Designing a nanobody against a bacterial S23 ribosomal protein

The starting design is a nanobody (VHH) that sits against helices of a bacterial S23 ribosomal protein. All structures and binding effects here come from computation, not from measurement.

Target sequence: MTEVNLGINSFRDLKVWQNGLIIAHEIYLLTKKLPREEVFGLSSQMRRAAVSVPSNIAEGRSRGSRKDFSQFLHIAIGSLSELETQLLLLEMIYPEIKVGDIMKMINEEQKMLAGLLRSMKNPVSPKTQIPASP

Starting design: QVQLVESGGGLVRTGGSLRLSCAASGSISSRNVMKWYRQAPGLQREWIATIVSEELTMYASSVEGRFTGSRENEETVYLYLNNLEPEDTAVYYCEVNFIETQESYWGQGTQVTVSS

Modelled complex:
Amino acid sequence: MTEVNLGINSFRDLKVWQNGLIIAHEIYLLTKKLPREEVFGLSSQMRRAAVSVPSNIAEGRSRGSRKDFSQFLHIAIGSLSELETQLLLLEMIYPEIKVGDIMKMINEEQKMLAGLLRSMKNPVSPKTQIPASP
Amino acid sequence: QVQLVESGGGLVRTGGSLRLSCAASGSISSRNVMKWYRQAPGLQREWIATIVSEELTMYASSVEGRFTGSRENEETVYLYLNNLEPEDTAVYYCEVNFIETQESYWGQGTQVTVSS
């Protein structure tokens, strides 16, 4: 039986998924700078939120319907908002830890996810079924 | 001990192109992430690109579509700067983060100047 997943791992071609994975990696690096008392505090919470972003994008894409994909994209956006909040709190408590670069990455991902959601609500010409990038 | 050297900067007219390179000198045998930053005069250094692999890159919106990163190997990445504008004038820096050791190294920077 020939597999018709010629787009095998189709979520892996999505720019929003790729960015999500990069952001999660950056959060792991950032949270290593936190003191040990945060291992079960901010470090754990931020890593969980960060992993949730690419995970939900992948799950939504894999379910195969636009409605399901849209719902999981909203969950991913929620996780980015959680991360943004946690980074602002981290900056207040640990001002020596610079969050500007990762905050910019999160904002870029938020913009891209919002654009993807808009493109899914407005079915366009047949040649524009668009994942997040070329 | 790892040292990074950026090169390829220079003076270019608006609309022009440059290729920046970031090359590690020393032994690099482990996985790493290379990043590009720039700092315009009087401004804070800003992140513009992260290059994990040939297929896994992220760009700031200010440069997306105009700048393209590629990785030649574990020791060398490129940043292609196209359709340059005067506001792209800055010192461009690369940074490498080693995944296993969590160590980070920076280059000295290369100047890019875009004239009208």
């Amino acid at each position: 039986m020939t597999e018709v997943n010629l787009g095998i791992n189709s979520f892996r071609d999505l720019k929003v998924w790729q960015n999500g994975l990069i952001i999660a990696h950056e959060i792991y690096l950032l949270t290593k700078k936190l003191p040990r008392e945060e291992v079960f505090g901010l470090s754990s919470q931020m890593r969980r939120a960060a992993v949730s972003v690419p995970s939900n994008i992948a799950e939504g894409r894999s379910r195969g319907s636009r409605k399901d994909f849209s719902q999981f994209l909203h969950i991913a956006i929620g996780s980015l908002s959680e991360l943004e909040t946690q980074l602002l709190l981290l900056e207040m408590i640990y001002p020596e830890i610079k969050v500007g670069d990762i905050m910019k990455m999160i904002n870029e991902e938020q913009k891209m996810l919002a654009g993807l959601l808009r493109s899914m609500k407005n079915p366009v010409s047949p040649k524009t079924q668009i994942p997040a990038s070329p | 001990q790892v040292q990074l050297v950026e090169s390829g900067g220079g003076l270019v007219r608006t609309g022009g192109s440059l290729r920046l390179s970031c090359a590690a000198s020393g032994s690099i045998s482990s996985r790493n992430v290379m990043k590009w930053y720039r700092q315009a005069p009087g401004l804070q250094r800003e992140w513009i690109a992260t290059i994990v692999s040939e297929e896994l890159t992220m760009y700031a919106s200010s440069v997306e579509g105009r700048f393209t990163g590629s990785r030649e190997n574990e020791e060398t990445v490129y940043l292609y700067l196209n359709n340059l504008e005067p506001e792209d004038t800055a010192v461009y820096y690369c940074e490498v983060n080693f995944i296993e050791t969590q160590e980070s190294y920076w280059g000295q920077g290369t100047q890019v100047t875009v004239s009208s």

Numbering runs sequentially along each chain rather than by an antibody scheme. The binder's Lys35, in CDR1, forms a salt bridge with the target's Glu26. In CDR2, Thr50, Leu56 and Met58 gather around the target's Ile22, while Thr57 hydrogen-bonds to its Lys15. From the framework, Glu46 pairs with the target's Lys104, Trp47 lies against its Asp101, Lys104 and Met105, and Ser61 hydrogen-bonds to its Glu108. Gln102, in CDR3, rests on the target's Lys32.

Each candidate makes substitutions in the working design, the best binder so far, and is compared with it.

Q: What does V33A/T57D/M58E/I99L do, spanning all three CDRs?

A: Computed binding drops sharply, and no reliable pose emerges. The binder's Thr57 hydrogen bonds and Met58 packing give way to acidic side chains, while Val33 and Ile99 had only grazed the target's His25. Charge beside a hydrophobic patch may be costly, but no single substitution can be blamed.

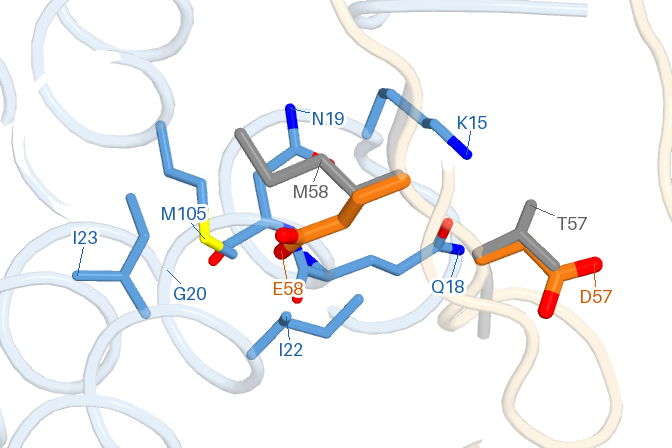
M58E and T57D overlaid on the earlier pose near the target's Lys15, Asn19, Ile22, Ile23 and Met105, with old side chains gray, new ones orange and target residues blue. Throughout, dashed lines are the polar contacts of just the one model drawn; only those that persist from model to model count as bonds in the text.

Q: What about I99L alone, in CDR3?

A: Predicted binding is about the same. Leucine settles against the target's His25, which isoleucine only brushed, but this swap of similar side chains earns no place in the working design.

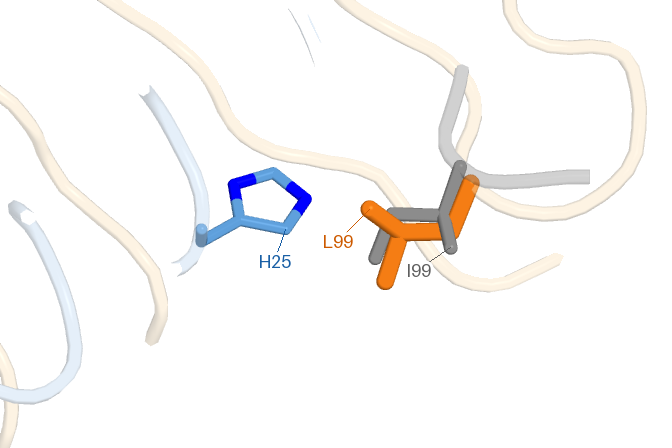
I99L beside the target's His25.

Q: How does L56A fare in CDR2?

A: It underperforms in silico. Leucine covers the target's Gln18 and Ile22, whereas alanine reaches only Ile22. The binder also loses its Glu46 salt bridge, Trp47's contact with the target's Lys104 and a Thr57 hydrogen bond, suggesting that leucine's bulk helps seat the wider interface.

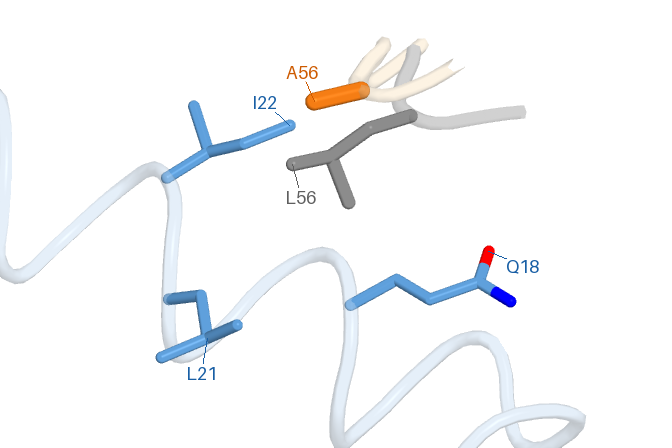
L56A with the target's Gln18, Leu21 and Ile22.

Q: What follows from N97D, in CDR3?

A: Computed binding holds roughly level, so Asn97 stays. Asparagine skims the target's Leu29, while aspartate brings a negative charge near its Glu26. The binder's Glu46 salt bridge and some Trp47 and Thr57 contacts also vanish, so the contacts do not explain the even result.

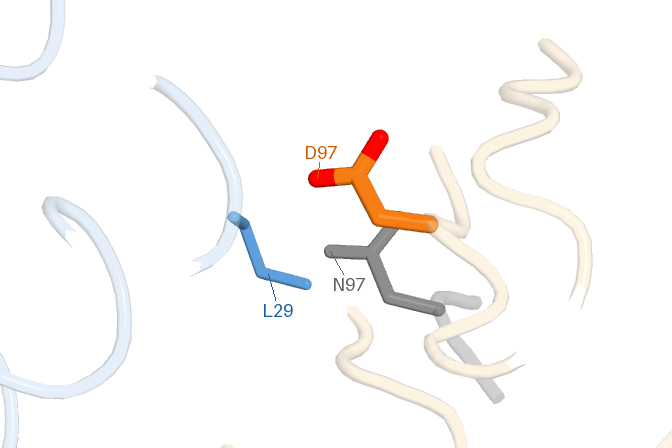
N97D near the target's Leu29.

Q: And N97F at the same position?

A: This candidate is expected to be a weaker binder. Phenylalanine presses against the target's Leu29 and the binder's Leu56 picks up the target's Leu21, although Trp47 leaves the target's Asp101. The large ring may fit awkwardly despite the added packing.

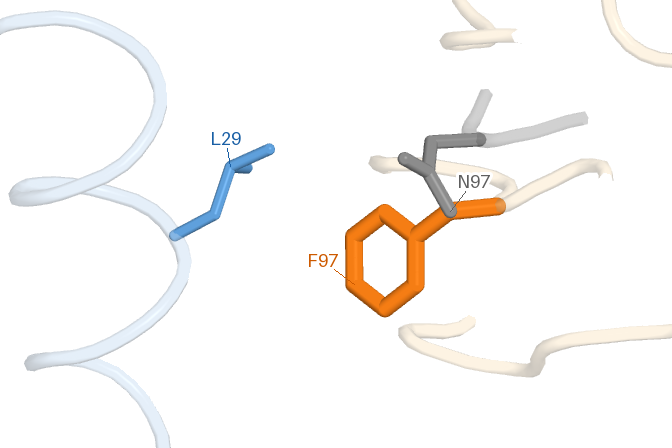
N97F near the target's Leu29.

Q: What does T57I do in CDR2?

A: It outperforms in silico and becomes the working design. Threonine's hydrogen bonds to the target's Lys15 give way to glancing contacts with its Asn19 and Ile22, and the binder's Trp47 again leaves the target's Asp101. A nonpolar group may suit this edge of the patch, though the contacts alone do not explain the gain.

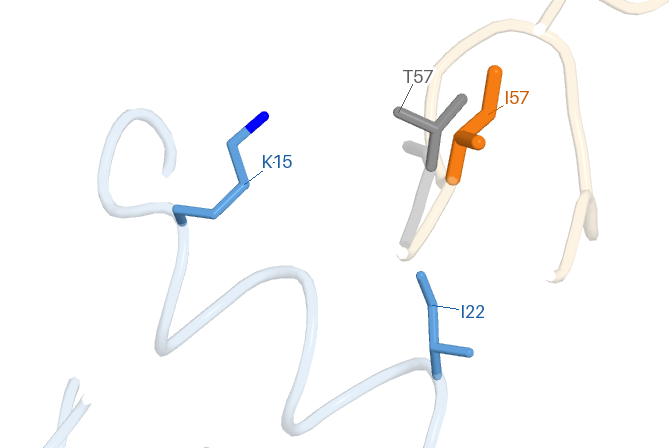
T57I with the target's Lys15 and Ile22.

Q: How does K35T fare in CDR1?

A: It is predicted to diminish binding greatly. Lysine's salt bridge to the target's Glu26 disappears, threonine finds no lasting contact, and the binder adopts another pose. That charge pair probably anchors the original placement.

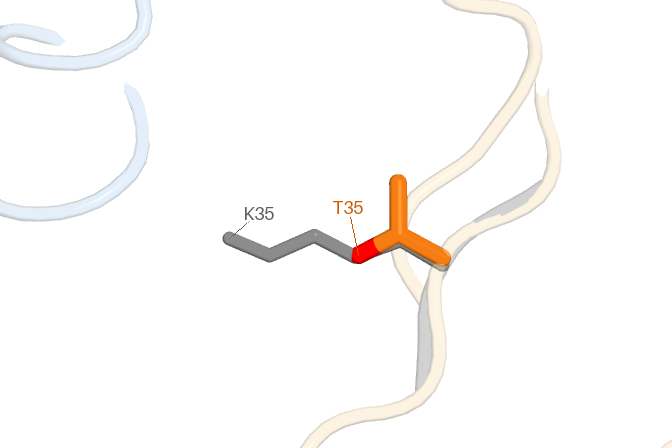
K35T with the old binder overlaid on the new pose, and no target residue near enough to draw.

Q: What happens with M58K, in CDR2?

A: Computed binding falls steeply, leaving no dependable pose. Methionine nestles among the target's Asn19, Ile22, Ile23 and Met105. Lysine is also long and flexible, but its charge is probably unwelcome on this largely hydrophobic surface.

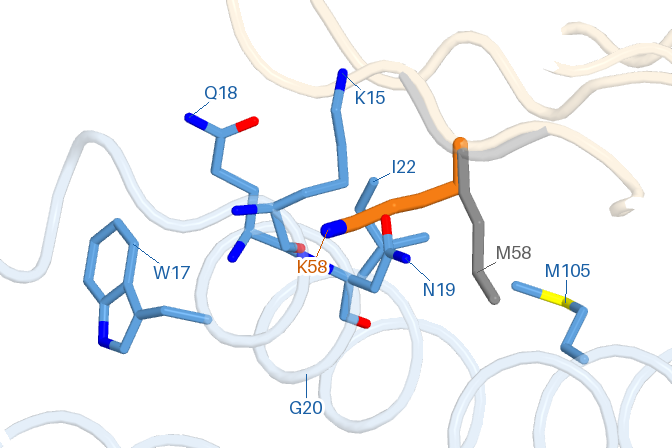
M58K overlaid on the earlier pose near the target's Asn19, Ile22 and Met105.

Q: What about T50D, also in CDR2?

A: A much weaker binder is expected. Threonine lies against the target's Met105, whereas aspartate pairs with its Arg66 in a different pose. The original nonpolar setting likely disfavors a charge, and the new salt bridge does not compensate.

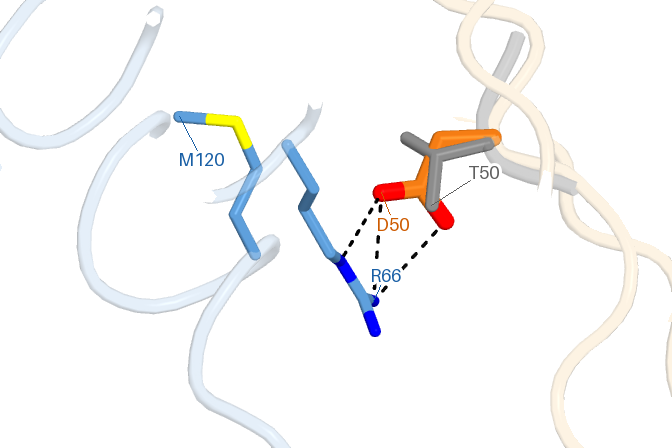
T50D with the old binder overlaid on the new pose, near the target's Arg66 and Met120.

Q: How does K35S compare, back in CDR1?

A: It underperforms badly in silico, with no trustworthy pose. Serine, like threonine, is short and neutral, and cannot supply lysine's salt bridge to the target's Glu26.

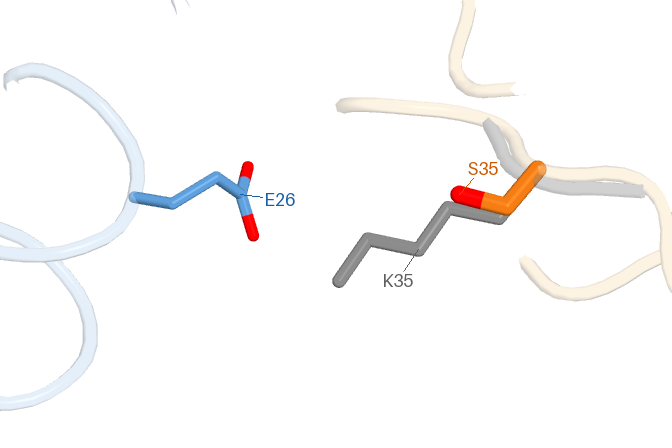
K35S overlaid on the earlier pose beside the target's Glu26.

Q: What does I57M do in CDR2?

A: Computed binding goes down. Both side chains only brush the target's Asn19 and Ile22, so contacts do not separate them. Being nonpolar seems insufficient here, and isoleucine's stiffer, branched shape may matter.

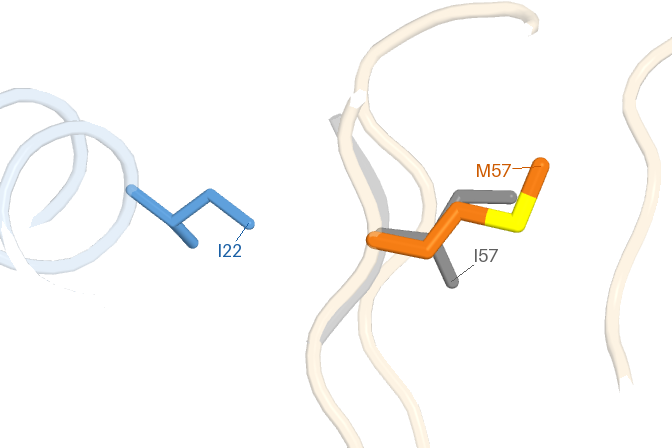
I57M beside the target's Ile22.

Q: How does N97T fare in CDR3?

A: It is predicted to boost binding and joins the working design. Neither asparagine nor threonine keeps a steady hold on the target in this comparison. The benefit may be indirect, with a small branched residue supporting the loop's shape.

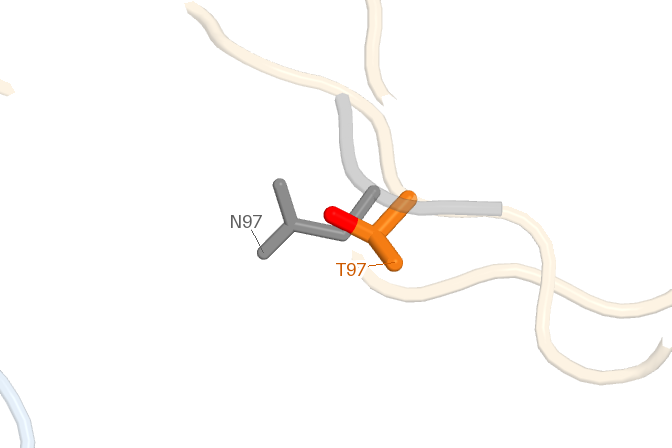
N97T, with no target residue near enough to draw.

Q: What comes of I99N, in CDR3?

A: Predicted binding barely moves, and the substitution is set aside. Isoleucine now leans on the target's His25 and Leu29. Asparagine keeps the Leu29 contact, hydrogen-bonds to His25 and adds a backbone hydrogen bond with the target's Lys32, apparently an even trade.

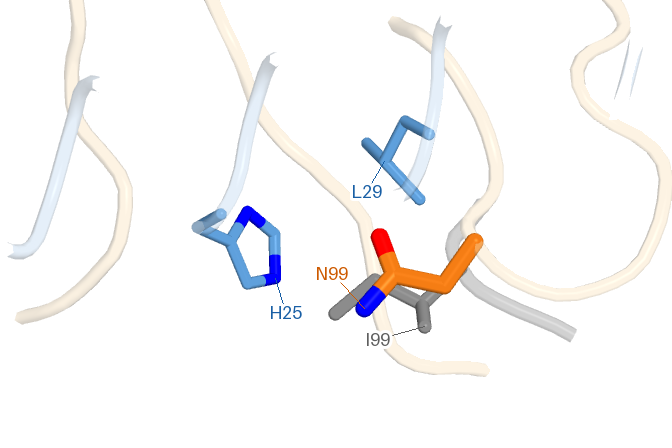
I99N with the target's His25 and Leu29.

Q: What about S53T, in CDR2?

A: It performs about equally in silico, so the working design is unchanged. Neither serine nor threonine engages the target steadily, which fits an extra methyl group mattering little.

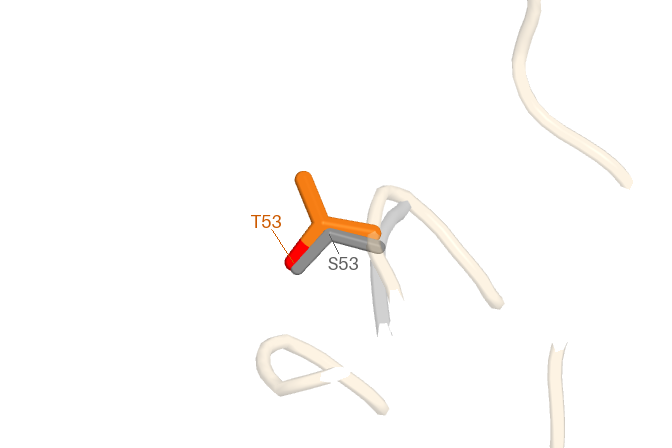
S53T, with no target residue near enough to draw.

Q: What does the combination S53T/F98N/I99N/Q102A do?

A: Computed binding goes up, and all four substitutions enter the working design. The binder's Thr53 stays clear of the target, Asn98 grazes the target's Leu29 where phenylalanine had no steady contact, and Asn99 repeats its hydrogen bonds. Ala102 rests on the target's Lys33, replacing glutamine's contacts with its Leu29 and Lys32. S53T and I99N were each neutral alone, so the gain may come from the other two or from the combination.

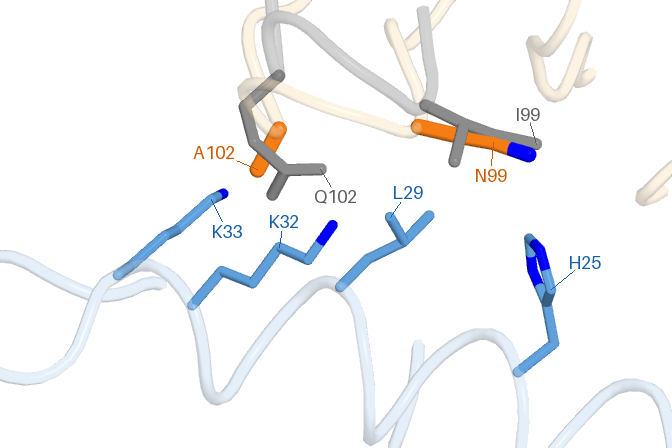
I99N and Q102A with the target's His25, Leu29, Lys32 and Lys33.

Q: How does V33S/K35L/T50I/M58S fare, across CDR1 and CDR2?

A: It is expected to be a far weaker binder, and no convincing pose is found. It replaces the binder's salt-bridging Lys35, lightly contacting Val33, and Thr50 and Met58, which both cover the target's Ile22 and Met105. Earlier candidates make Lys35 and Met58 suspects, but their shares cannot be separated.

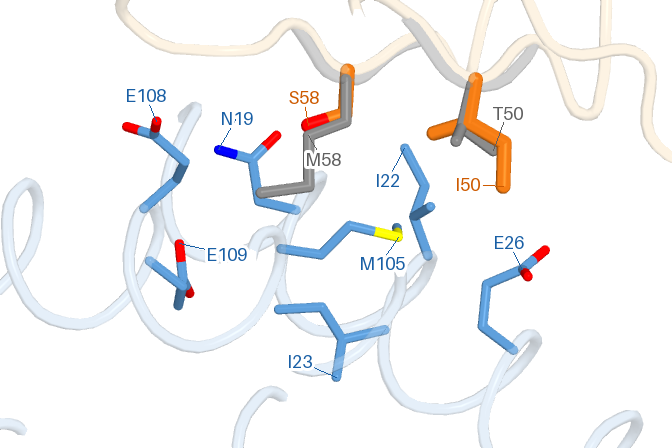
M58S and T50I overlaid on the earlier pose near the target's Ile22, Ile23, Glu26 and Met105.

Q: What does M58I do in CDR2?

A: It is predicted to diminish binding markedly. Isoleucine retains methionine's contacts with the target's Asn19, Ile22 and Met105 but misses Ile23. Elsewhere, the binder's Lys35 gains contact with the target's Met105, and Ile57 gains a backbone hydrogen bond with its Lys15. These do not compensate, suggesting that methionine's unbranched reach matters as well as its nonpolar character.

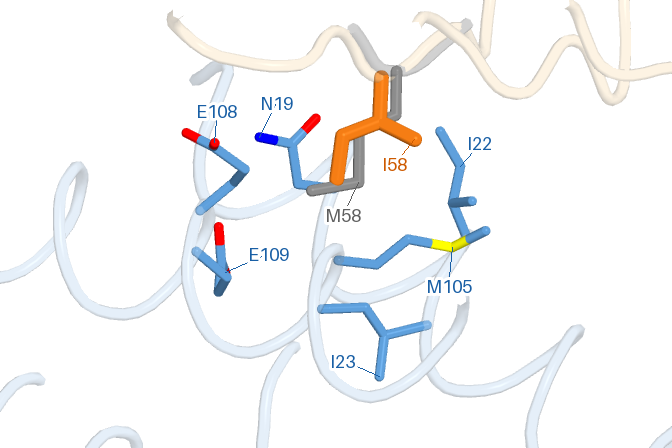
M58I with the target's Asn19, Ile22, Ile23 and Met105.

The best design overall carries S53T/T57I/N97T/F98N/I99N/Q102A. It far outperforms the starting design in silico, and its interface is predicted with confidence.

Final design: QVQLVESGGGLVRTGGSLRLSCAASGSISSRNVMKWYRQAPGLQREWIATIVTEELIMYASSVEGRFTGSRENEETVYLYLNNLEPEDTAVYYCEVTNNETAESYWGQGTQVTVSS

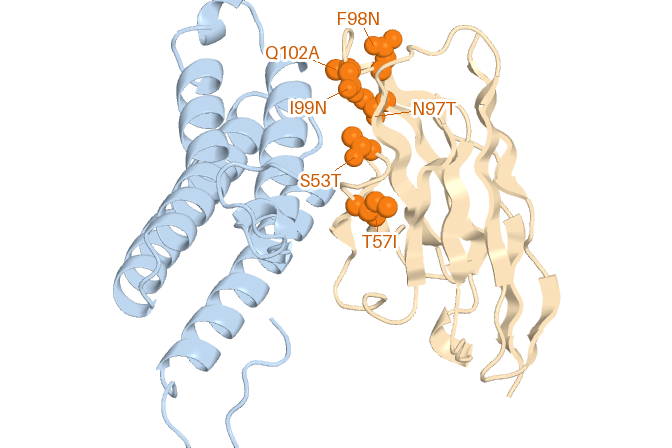
The whole final complex, with the target pale blue, the binder pale orange and side chains that differ from the start shown as orange spheres.

For this target, the predictions favor a nonpolar core beside a charge pair. On the binder, that means lysine at position 35 facing the target's Glu26, and long, flexible, neutral Met58 spanning its Asn19, Ile22, Ile23 and Met105. Bulky Leu56 and small, uncharged Thr50 join Val52 around the target's Ile22. The framework's Tyr37, Trp47 and Ser61 hold the target's Asp101 to Glu108 stretch, though they are never varied here.

At the edges, the predictions favor isoleucine at binder position 57 and threonine at 97. Position 99 tolerates nonpolar or polar side chains, and in the final CDR3, Asn99, Glu100 and Ala102 follow the target's helix from His25 to Lys33. The predictions argue against losing Lys35, placing charge at 50 or 58, swapping Met58 for a shorter branched residue, trimming Leu56, or putting a large ring at 97.